The target is a DUF3757 domain-containing protein.

Target sequence: MIKKIVCMCLLAAAGIAQAKADQGCPYPSSIRYVQGYFQATDGQVHWRSSEVGHRDFIDVFIGALFTPGKGQERVDGYLERCIYRTGGGQVVALRYGGSREVDSMSLTGTLHWRLASDAFGQPAYICQDSQPDNCSFTVRHSKP

Starting nanobody sequence: EVQLVESGGGLVQAGGSLRLSCVASGISNRLNMMAWYRQPPGNERDWVATITIIGEASADSVKGRFTVSRDNAKNTLYLQMNSLEPEDTATYYCWDSERNIWGQGTLVTVSS

In silico complex, binder last:
Amino acid sequence: MIKKIVCMCLLAAAGIAQAKADQGCPYPSSIRYVQGYFQATDGQVHWRSSEVGHRDFIDVFIGALFTPGKGQERVDGYLERCIYRTGGGQVVALRYGGSREVDSMSLTGTLHWRLASDAFGQPAYICQDSQPDNCSFTVRHSKP
Amino acid sequence: EVQLVESGGGLVQAGGSLRLSCVASGISNRLNMMAWYRQPPGNERDWVATITIIGEASADSVKGRFTVSRDNAKNTLYLQMNSLEPEDTATYYCWDSERNIWGQGTLVTVSS
Repeated sequence: MIKKIVCMCLLAAAGIAQAKADQGCPYPSSIRYVQGYFQATDGQVHWRSSEVGHRDFIDVFIGALFTPGKGQERVDGYLERCIYRTGGGQVVALRYGGSREVDSMSLTGTLHWRLASDAFGQPAYICQDSQPDNCSFTVRHSKP
Repeated sequence: EVQLVESGGGLVQAGGSLRLSCVASGISNRLNMMAWYRQPPGNERDWVATITIIGEASADSVKGRFTVSRDNAKNTLYLQMNSLEPEDTATYYCWDSERNIWGQGTLVTVSS
């Protein structure tokens, strides 16, 4: 009984991987062109582009865009896209997805996210870092 | 919802210039990534240029001749096309990446 309680405490402590599931944009090397789309999969997380008419590869990470849900808040918003340049020079974006519905996303790595304005003067955060995992955020999933 | 309307197409001689406009209307708070595509007669739609709030890029075939820009005050995306060639003849489309919405297109015909 005590042994099982200690294991449950260890699982709760090890919940760092579940409770602090910080994510970043996928590295270019993890992105593949499959059936007309650039895609990356990490467990249950699926990143996918819009359709691209010809085969290419992802050359470099350009940056990431986050839309606040309210005002300029870094919590409870949405990561819109991770943005890349292809070998052919096209700019493409991958969107976060997966089997579980996303309730909201919140920024981490505060020094890497800079406040900017979108085309309509609304707040947006941008991250322009050579390391895509420095553009970090967390995801809150809807309950089943 | 959001509608995109292109304008500025027409007939132009080789070596000439045109500026295409794409006006976004309707309720939108997220126009962070937009692009121009073109469809030559009898061919597939090809990427021309993309603009985001963090930068822009153009296809190699138009690099140095075409420039994409944005006027946030007018909710308008532009494509400045210089040194036009007959192979630039196509219907040009504006695309909102966020909503996967296309405009109706504007025809550009470049004559020699």

Every structure and every effect on binding described here is a computational prediction, and none has been measured.

The first variant, L31M/I54Q, is predicted to bind far worse than the starting design, which remains the parent. In the parent, Leu31 of the binder's CDR1 loop rests on target Phe120, while Ile54 of CDR2 covers target Ile62, Gly63, Ile126 and Gln128. The variant cannot be placed reliably on the target. A polar glutamine may suit that largely hydrophobic patch poorly, but the two mutations cannot be judged separately.

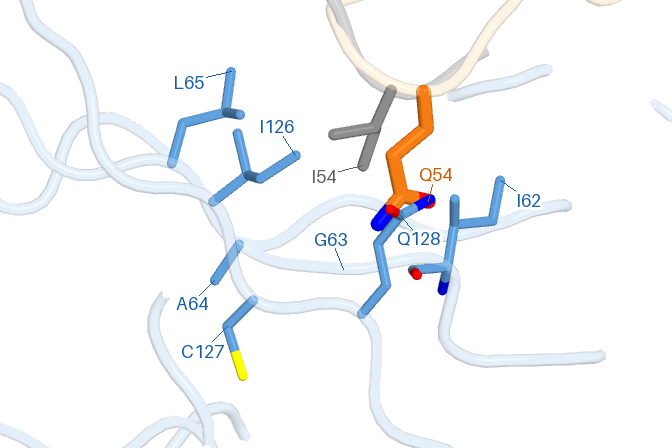
I54Q laid onto the parent's pose, with the old side chain gray, the new one orange, and target residues including Ile62, Ile126 and Gln128 blue. Only one of the repeated predictions is pictured each time, with dashes for its possible hydrogen bonds; some don't hold up in repeat predictions, and the text doesn't count them.

If R30Y/L31M is applied to the parent, binding is expected to fall sharply. Both mutations lie in CDR1, where Arg30 meets target Thr67 and Leu31 meets Phe120, and again no dependable binding mode emerges. Met31 is common to both losses, which makes it a suspect without isolating it.

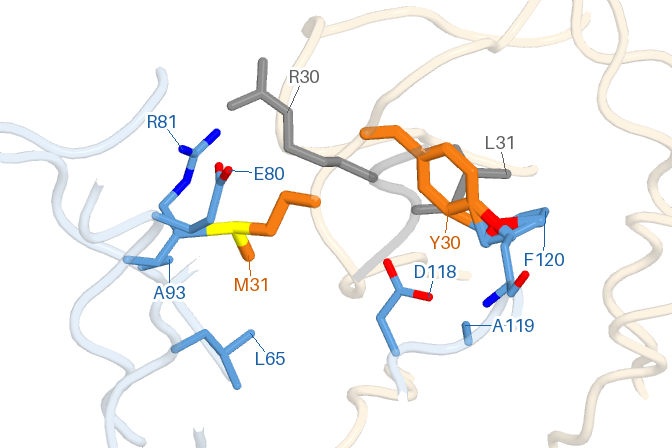
R30Y/L31M with target residues including Glu80, Asp118 and Phe120.

With R30S/T50V, the binder is predicted to rank far below the parent. Serine removes the charge and reach of Arg30, while valine takes the hydroxyl from CDR2's Thr50, which lies against target Val91. The modelled complex is too uncertain to show which change matters.

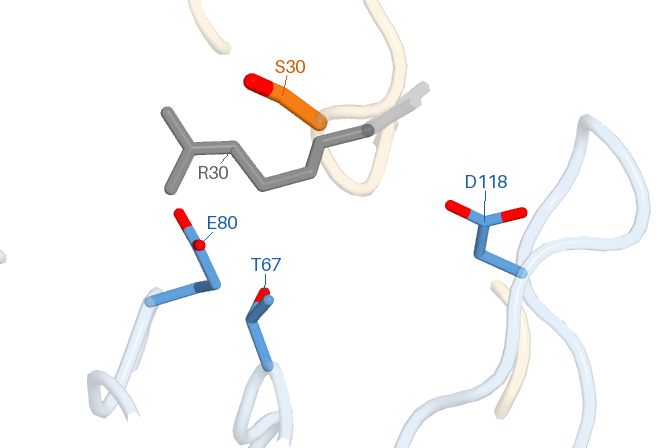
R30S with target Thr67, Glu80 and Asp118.

With N29L/T52S, computed binding weakens greatly. In the parent, Asn29 of CDR1 only grazes target Asp118, Phe120 and Gln122, and Thr52 of CDR2 hardly reaches Ile83. Such marginal contacts do not explain why the variant finds no convincing placement.

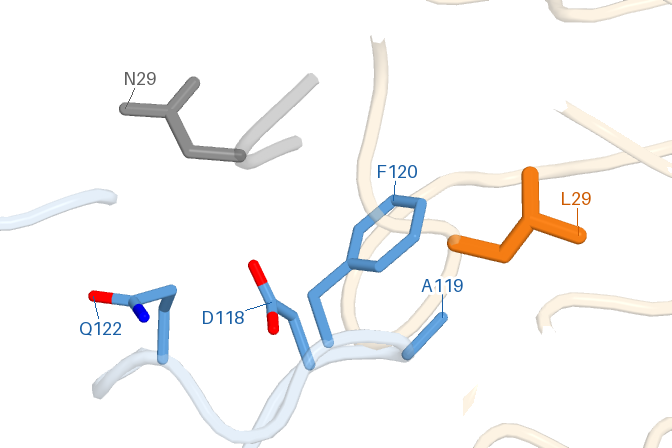
N29L laid onto the parent's pose, near target Asp118, Phe120 and Gln122.

The L31F/S97E variant is predicted to bind far better, and it becomes the parent. Where Leu31 touched target Phe120, Phe31 lies against Leu65 and Glu80. In CDR3, Ser97 scarcely reached target Arg81 and Arg95, whereas the longer, negatively charged glutamate forms salt bridges with both. Binder Arg30 also gains hydrogen bonds to target Thr67 and the Ala119 backbone, although binder Met33 loses Val91 and Val92. Aromatic packing and charge pairing are both plausible sources of the gain.

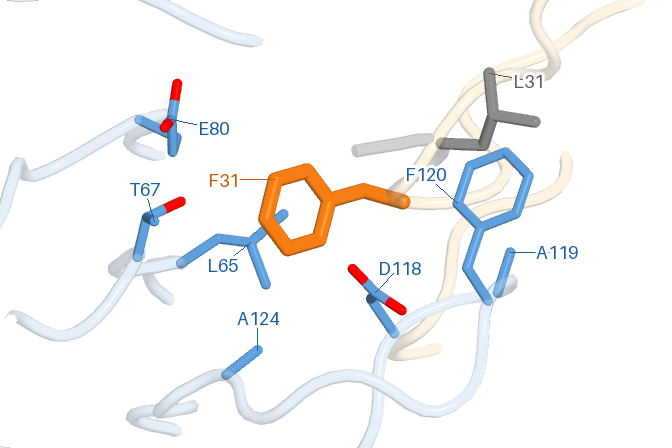
L31F with target residues including Leu65, Glu80 and Phe120.

For R30S alone, the predicted affinity is down. In this parent, Arg30 forms salt bridges with target Glu80 and Asp118 in addition to its hydrogen bonds, while serine merely brushes Asp118 and Phe120. The binder's Phe31 also slips from Leu65 and Glu80 to Phe120. In this setting the arginine appears to hold CDR1 in position, and it is retained.

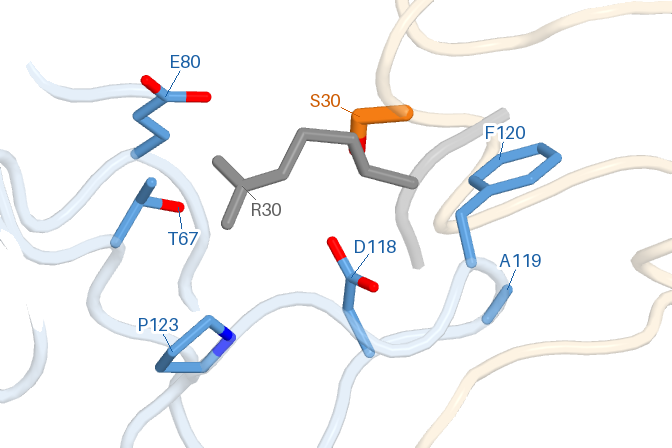
R30S with target residues including Thr67, Glu80, Asp118 and Ala119.

If N29S/I54F/E98K is introduced, binding is expected to rise, and all three mutations are carried forward. Phe54 keeps the isoleucine's contacts with target Ile62, Gly63, Ile83 and Ile126 and adds Ala64 and Gln128, suggesting that a broad ring covers these strands more fully. Ser29 settles against target Phe120, while Lys98 in CDR3 stays as peripheral as the glutamate it replaces. Binder Met33 regains Val91 and Val92, but Arg30 loses its hold on Asp118 and its hydrogen bond to Thr67. No single mutation can be given the credit.

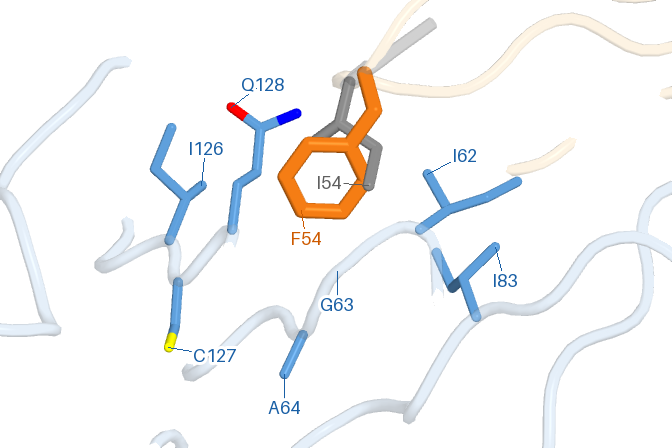
I54F with target residues including Ile62, Ala64, Ile83 and Ile126.

With R30F, the binder is predicted to rank alongside the parent, which is kept. Arg30 by now only leans on target Thr67, and the phenylalanine leans on Asp118 instead, while binder Ser28 gains a hydrogen bond to that aspartate. The arginine seems easier to replace once its salt bridges are gone.

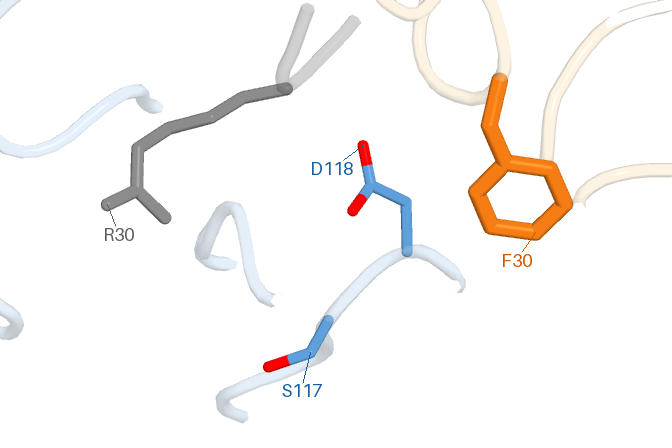
R30F near target Ser117 and Asp118, with the parent laid onto the variant's pose.

With K98A, modelled binding holds steady, and the parent is unchanged. Lys98 skims target Glu80, Arg81 and Arg95, and alanine makes similarly faint contact with the arginines. The lysine side chain therefore seems to contribute little.

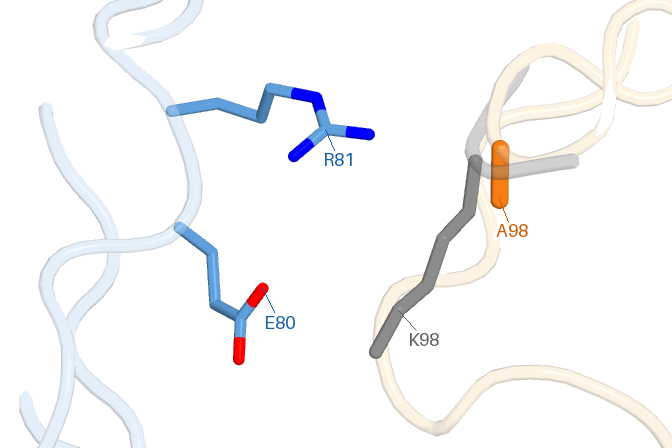
K98A with target Glu80 and Arg81.

The R30S/I53D/W95T variant is predicted to bind far worse and is set aside. In the parent, Arg30 touches target Thr67, Ile53 of CDR2 sits against Leu65 and Ile126, and Trp95 of CDR3 rests on Ser50. The variant has no trustworthy pose. Burying an aspartate among aliphatic side chains would be costly, as might losing the large indole ring, but neither effect is isolated.

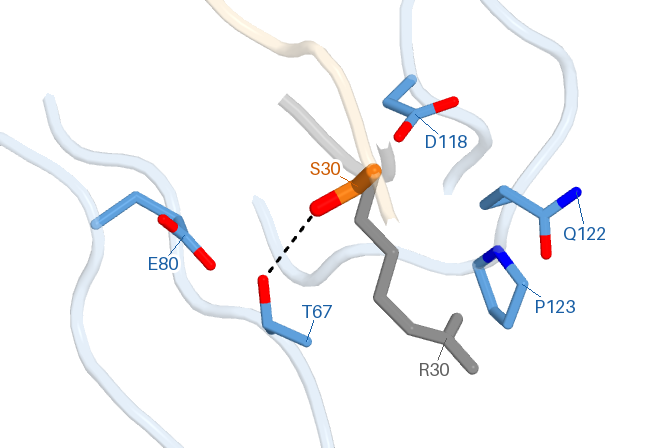
R30S with target residues including Thr67, Asp118 and Gln122.

For N32W, the predicted affinity is flat, and the mutation is not adopted. Asn32 of CDR1 hardly meets target Phe120, whereas tryptophan reaches Leu65, Glu80 and Arg81. However, the binder's Phe31 gives up Leu65 and Arg81 and turns to Phe120. The new ring seems to take over surface that its neighbour already covered, for no net benefit.

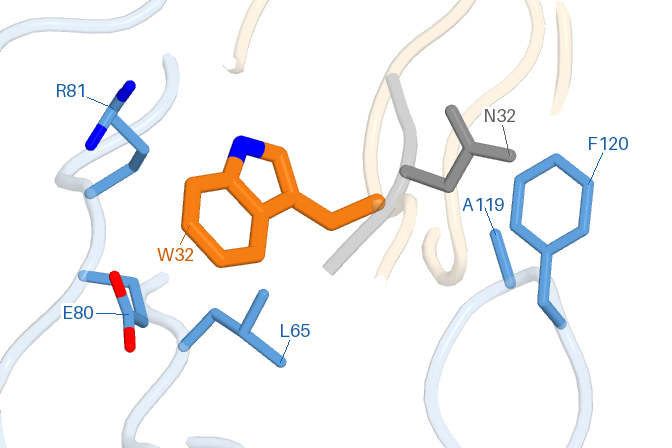
N32W with target residues including Leu65, Glu80 and Arg81.

If S28I is applied, binding is expected to go up, and this variant becomes the parent. Neither serine nor isoleucine at this CDR1 position makes lasting contact with the target, so the effect is presumably indirect. Binder Ile27 now meets target Phe120, and Arg30 leaves Thr67 to lie against Asp118 and hydrogen-bond to the Ser117 backbone. A β-branched residue may favor a loop shape that presents these neighbours better, even though Phe31 loses target Arg81 and Ile53 loses Leu65.

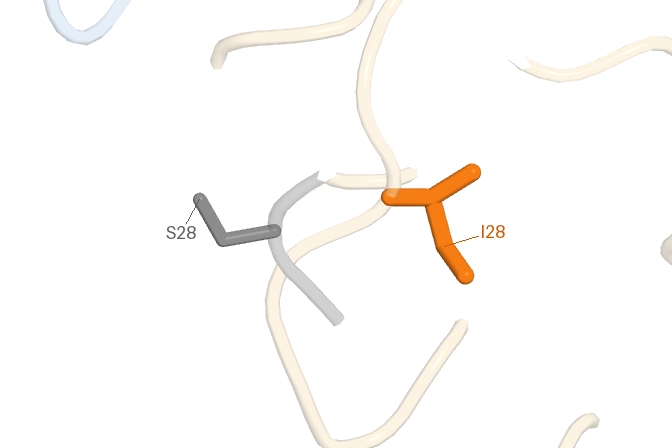
S28I with the parent laid onto the variant's pose and no target residue near enough to draw.

With R30G/N100D, the binder is predicted to rank level with the parent, which stays. Glycine gives up the arginine's contacts with target Ser117 and Asp118 but makes a backbone hydrogen bond to Asp118, which may compensate. Position 100 in CDR3 has no persistent target contact as either asparagine or aspartate.

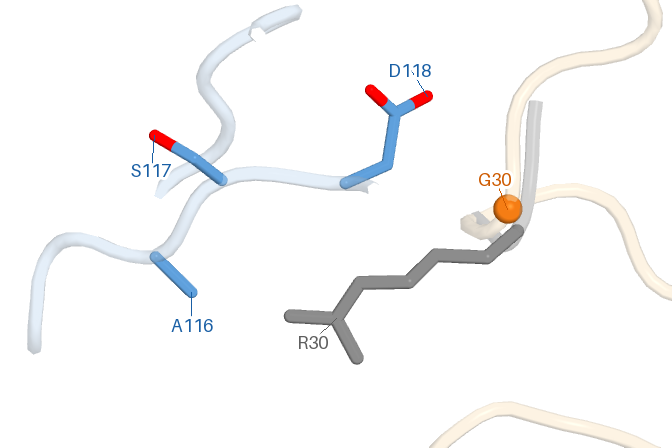
R30G with target Ala116, Ser117 and Asp118.

With F31L/W95F, computed binding weakens, so both parent residues are kept. Phe31 has come to nestle among target Leu65, Ala116, Ser117, Asp118, Ala124 and Ile126, and of these leucine retains only Ala124. Binder Phe95 barely reaches target Ser50, on which the tryptophan rested. Both smaller side chains cover less surface, and either could account for the loss.

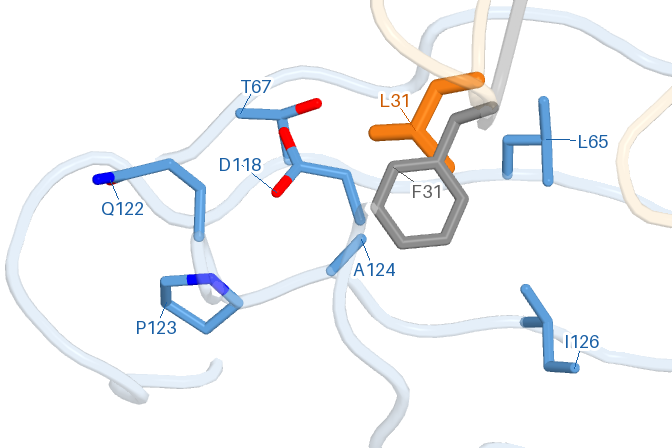
F31L with target residues including Leu65, Ala124 and Ile126.

The M33L variant is predicted to bind about as well as the parent and is not carried forward. Met33 of CDR1 spans target Val91, Val92 and Ala93, while leucine touches only the valines. Hydrophobic cover of those valines appears to be sufficient.

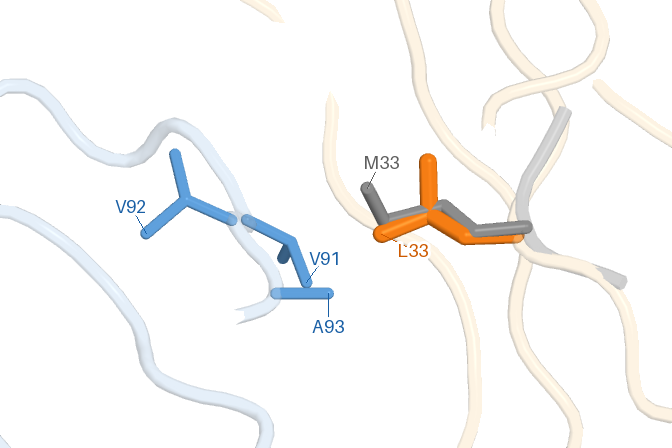
M33L with target Val91, Val92 and Ala93.

For R30K/E97H, the predicted affinity is lower, and the parent stands. Lysine reproduces the contacts of Arg30 with target Ser117 and Asp118. His97 hydrogen-bonds to target Arg81 and Arg95 and touches Ala93, but lacks the salt bridge that Glu97 makes with Arg81. The lost charge pair is the likelier cause, although the mutations are not tested apart.

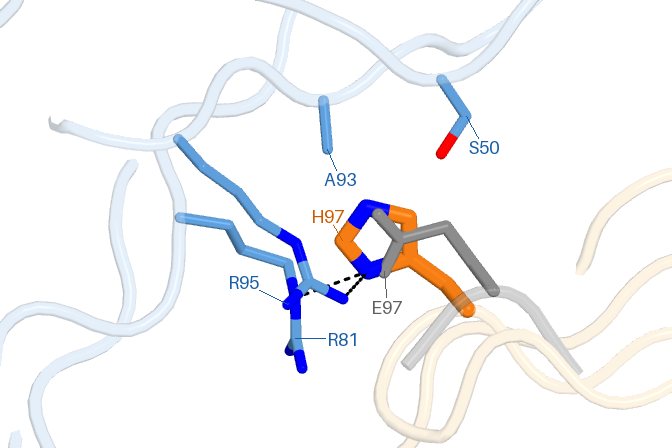
E97H with target Ser50, Arg81, Ala93 and Arg95.

If S29L/F31L/E97Y is applied, binding is expected to drop steeply, and the variant is discarded. Leu29 cannot make the side-chain hydrogen bond that a serine can offer target Asp118, and Leu31 leaves the site around Leu65 and Ala124 for Phe120. Tyr97 exchanges the salt bridge with target Arg81 for a hydrogen bond to the Val91 backbone. Binder Ile27, Arg30 and Met33 also lose contacts, suggesting that the combined changes shift the interface broadly.

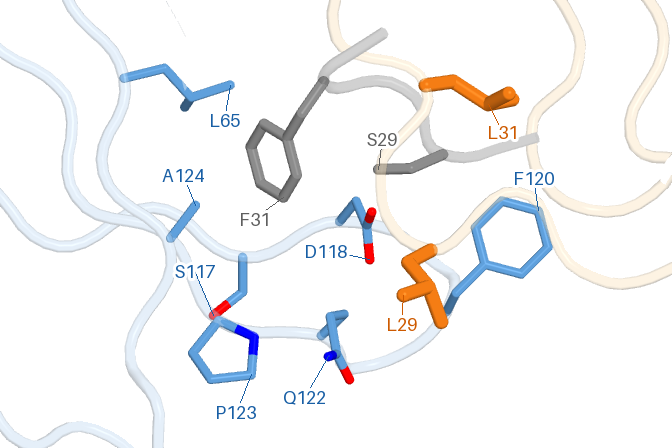
S29L/F31L with target residues including Leu65, Asp118, Phe120 and Ala124.

The best design overall carries S28I/N29S/L31F/I54F/S97E/E98K. Its interface is modelled with confidence, and it is predicted to bind far better than the starting nanobody.

Final sequence: EVQLVESGGGLVQAGGSLRLSCVASGIISRFNMMAWYRQPPGNERDWVATITIFGEASADSVKGRFTVSRDNAKNTLYLQMNSLEPEDTATYYCWDEKRNIWGQGTLVTVSS

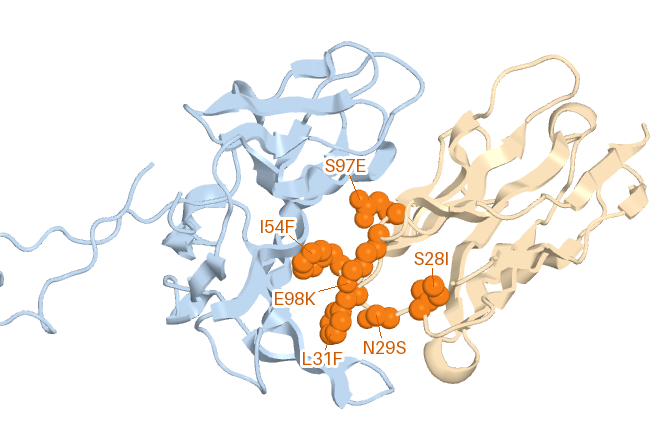
The final complex, with the target pale blue, the binder pale orange, and the side chains that differ from the start as orange spheres.

The predictions favor a binder that lays hydrophobic side chains across the target's strands and pairs an acid with target Arg81. The best design has phenylalanine at 31 against target Leu65, Ala124 and Ile126, phenylalanine at 54 over Ile62, Ile83 and Ile126, and glutamate at 97 for the salt bridge, although each arrived together with other mutations. Binder Ile53 and Trp95 extend the packing, methionine or leucine at 33 covers target Val91 and Val92, and framework Tyr37 and Trp47 meet target Gln90. In CDR1, isoleucine at 28 is favored without any steady contact of its own, and serine at 29 supplies a hydrogen bond to target Asp118.

Binder positions 32, 98 and 100 tolerate the substitutions tried, and so does position 30 in later parents, where its arginine no longer forms salt bridges. The predictions disfavor variants that put an aliphatic side chain at 31, a polar or charged one at 53 or 54, or a smaller one at 95, and those that remove the negative charge at 97.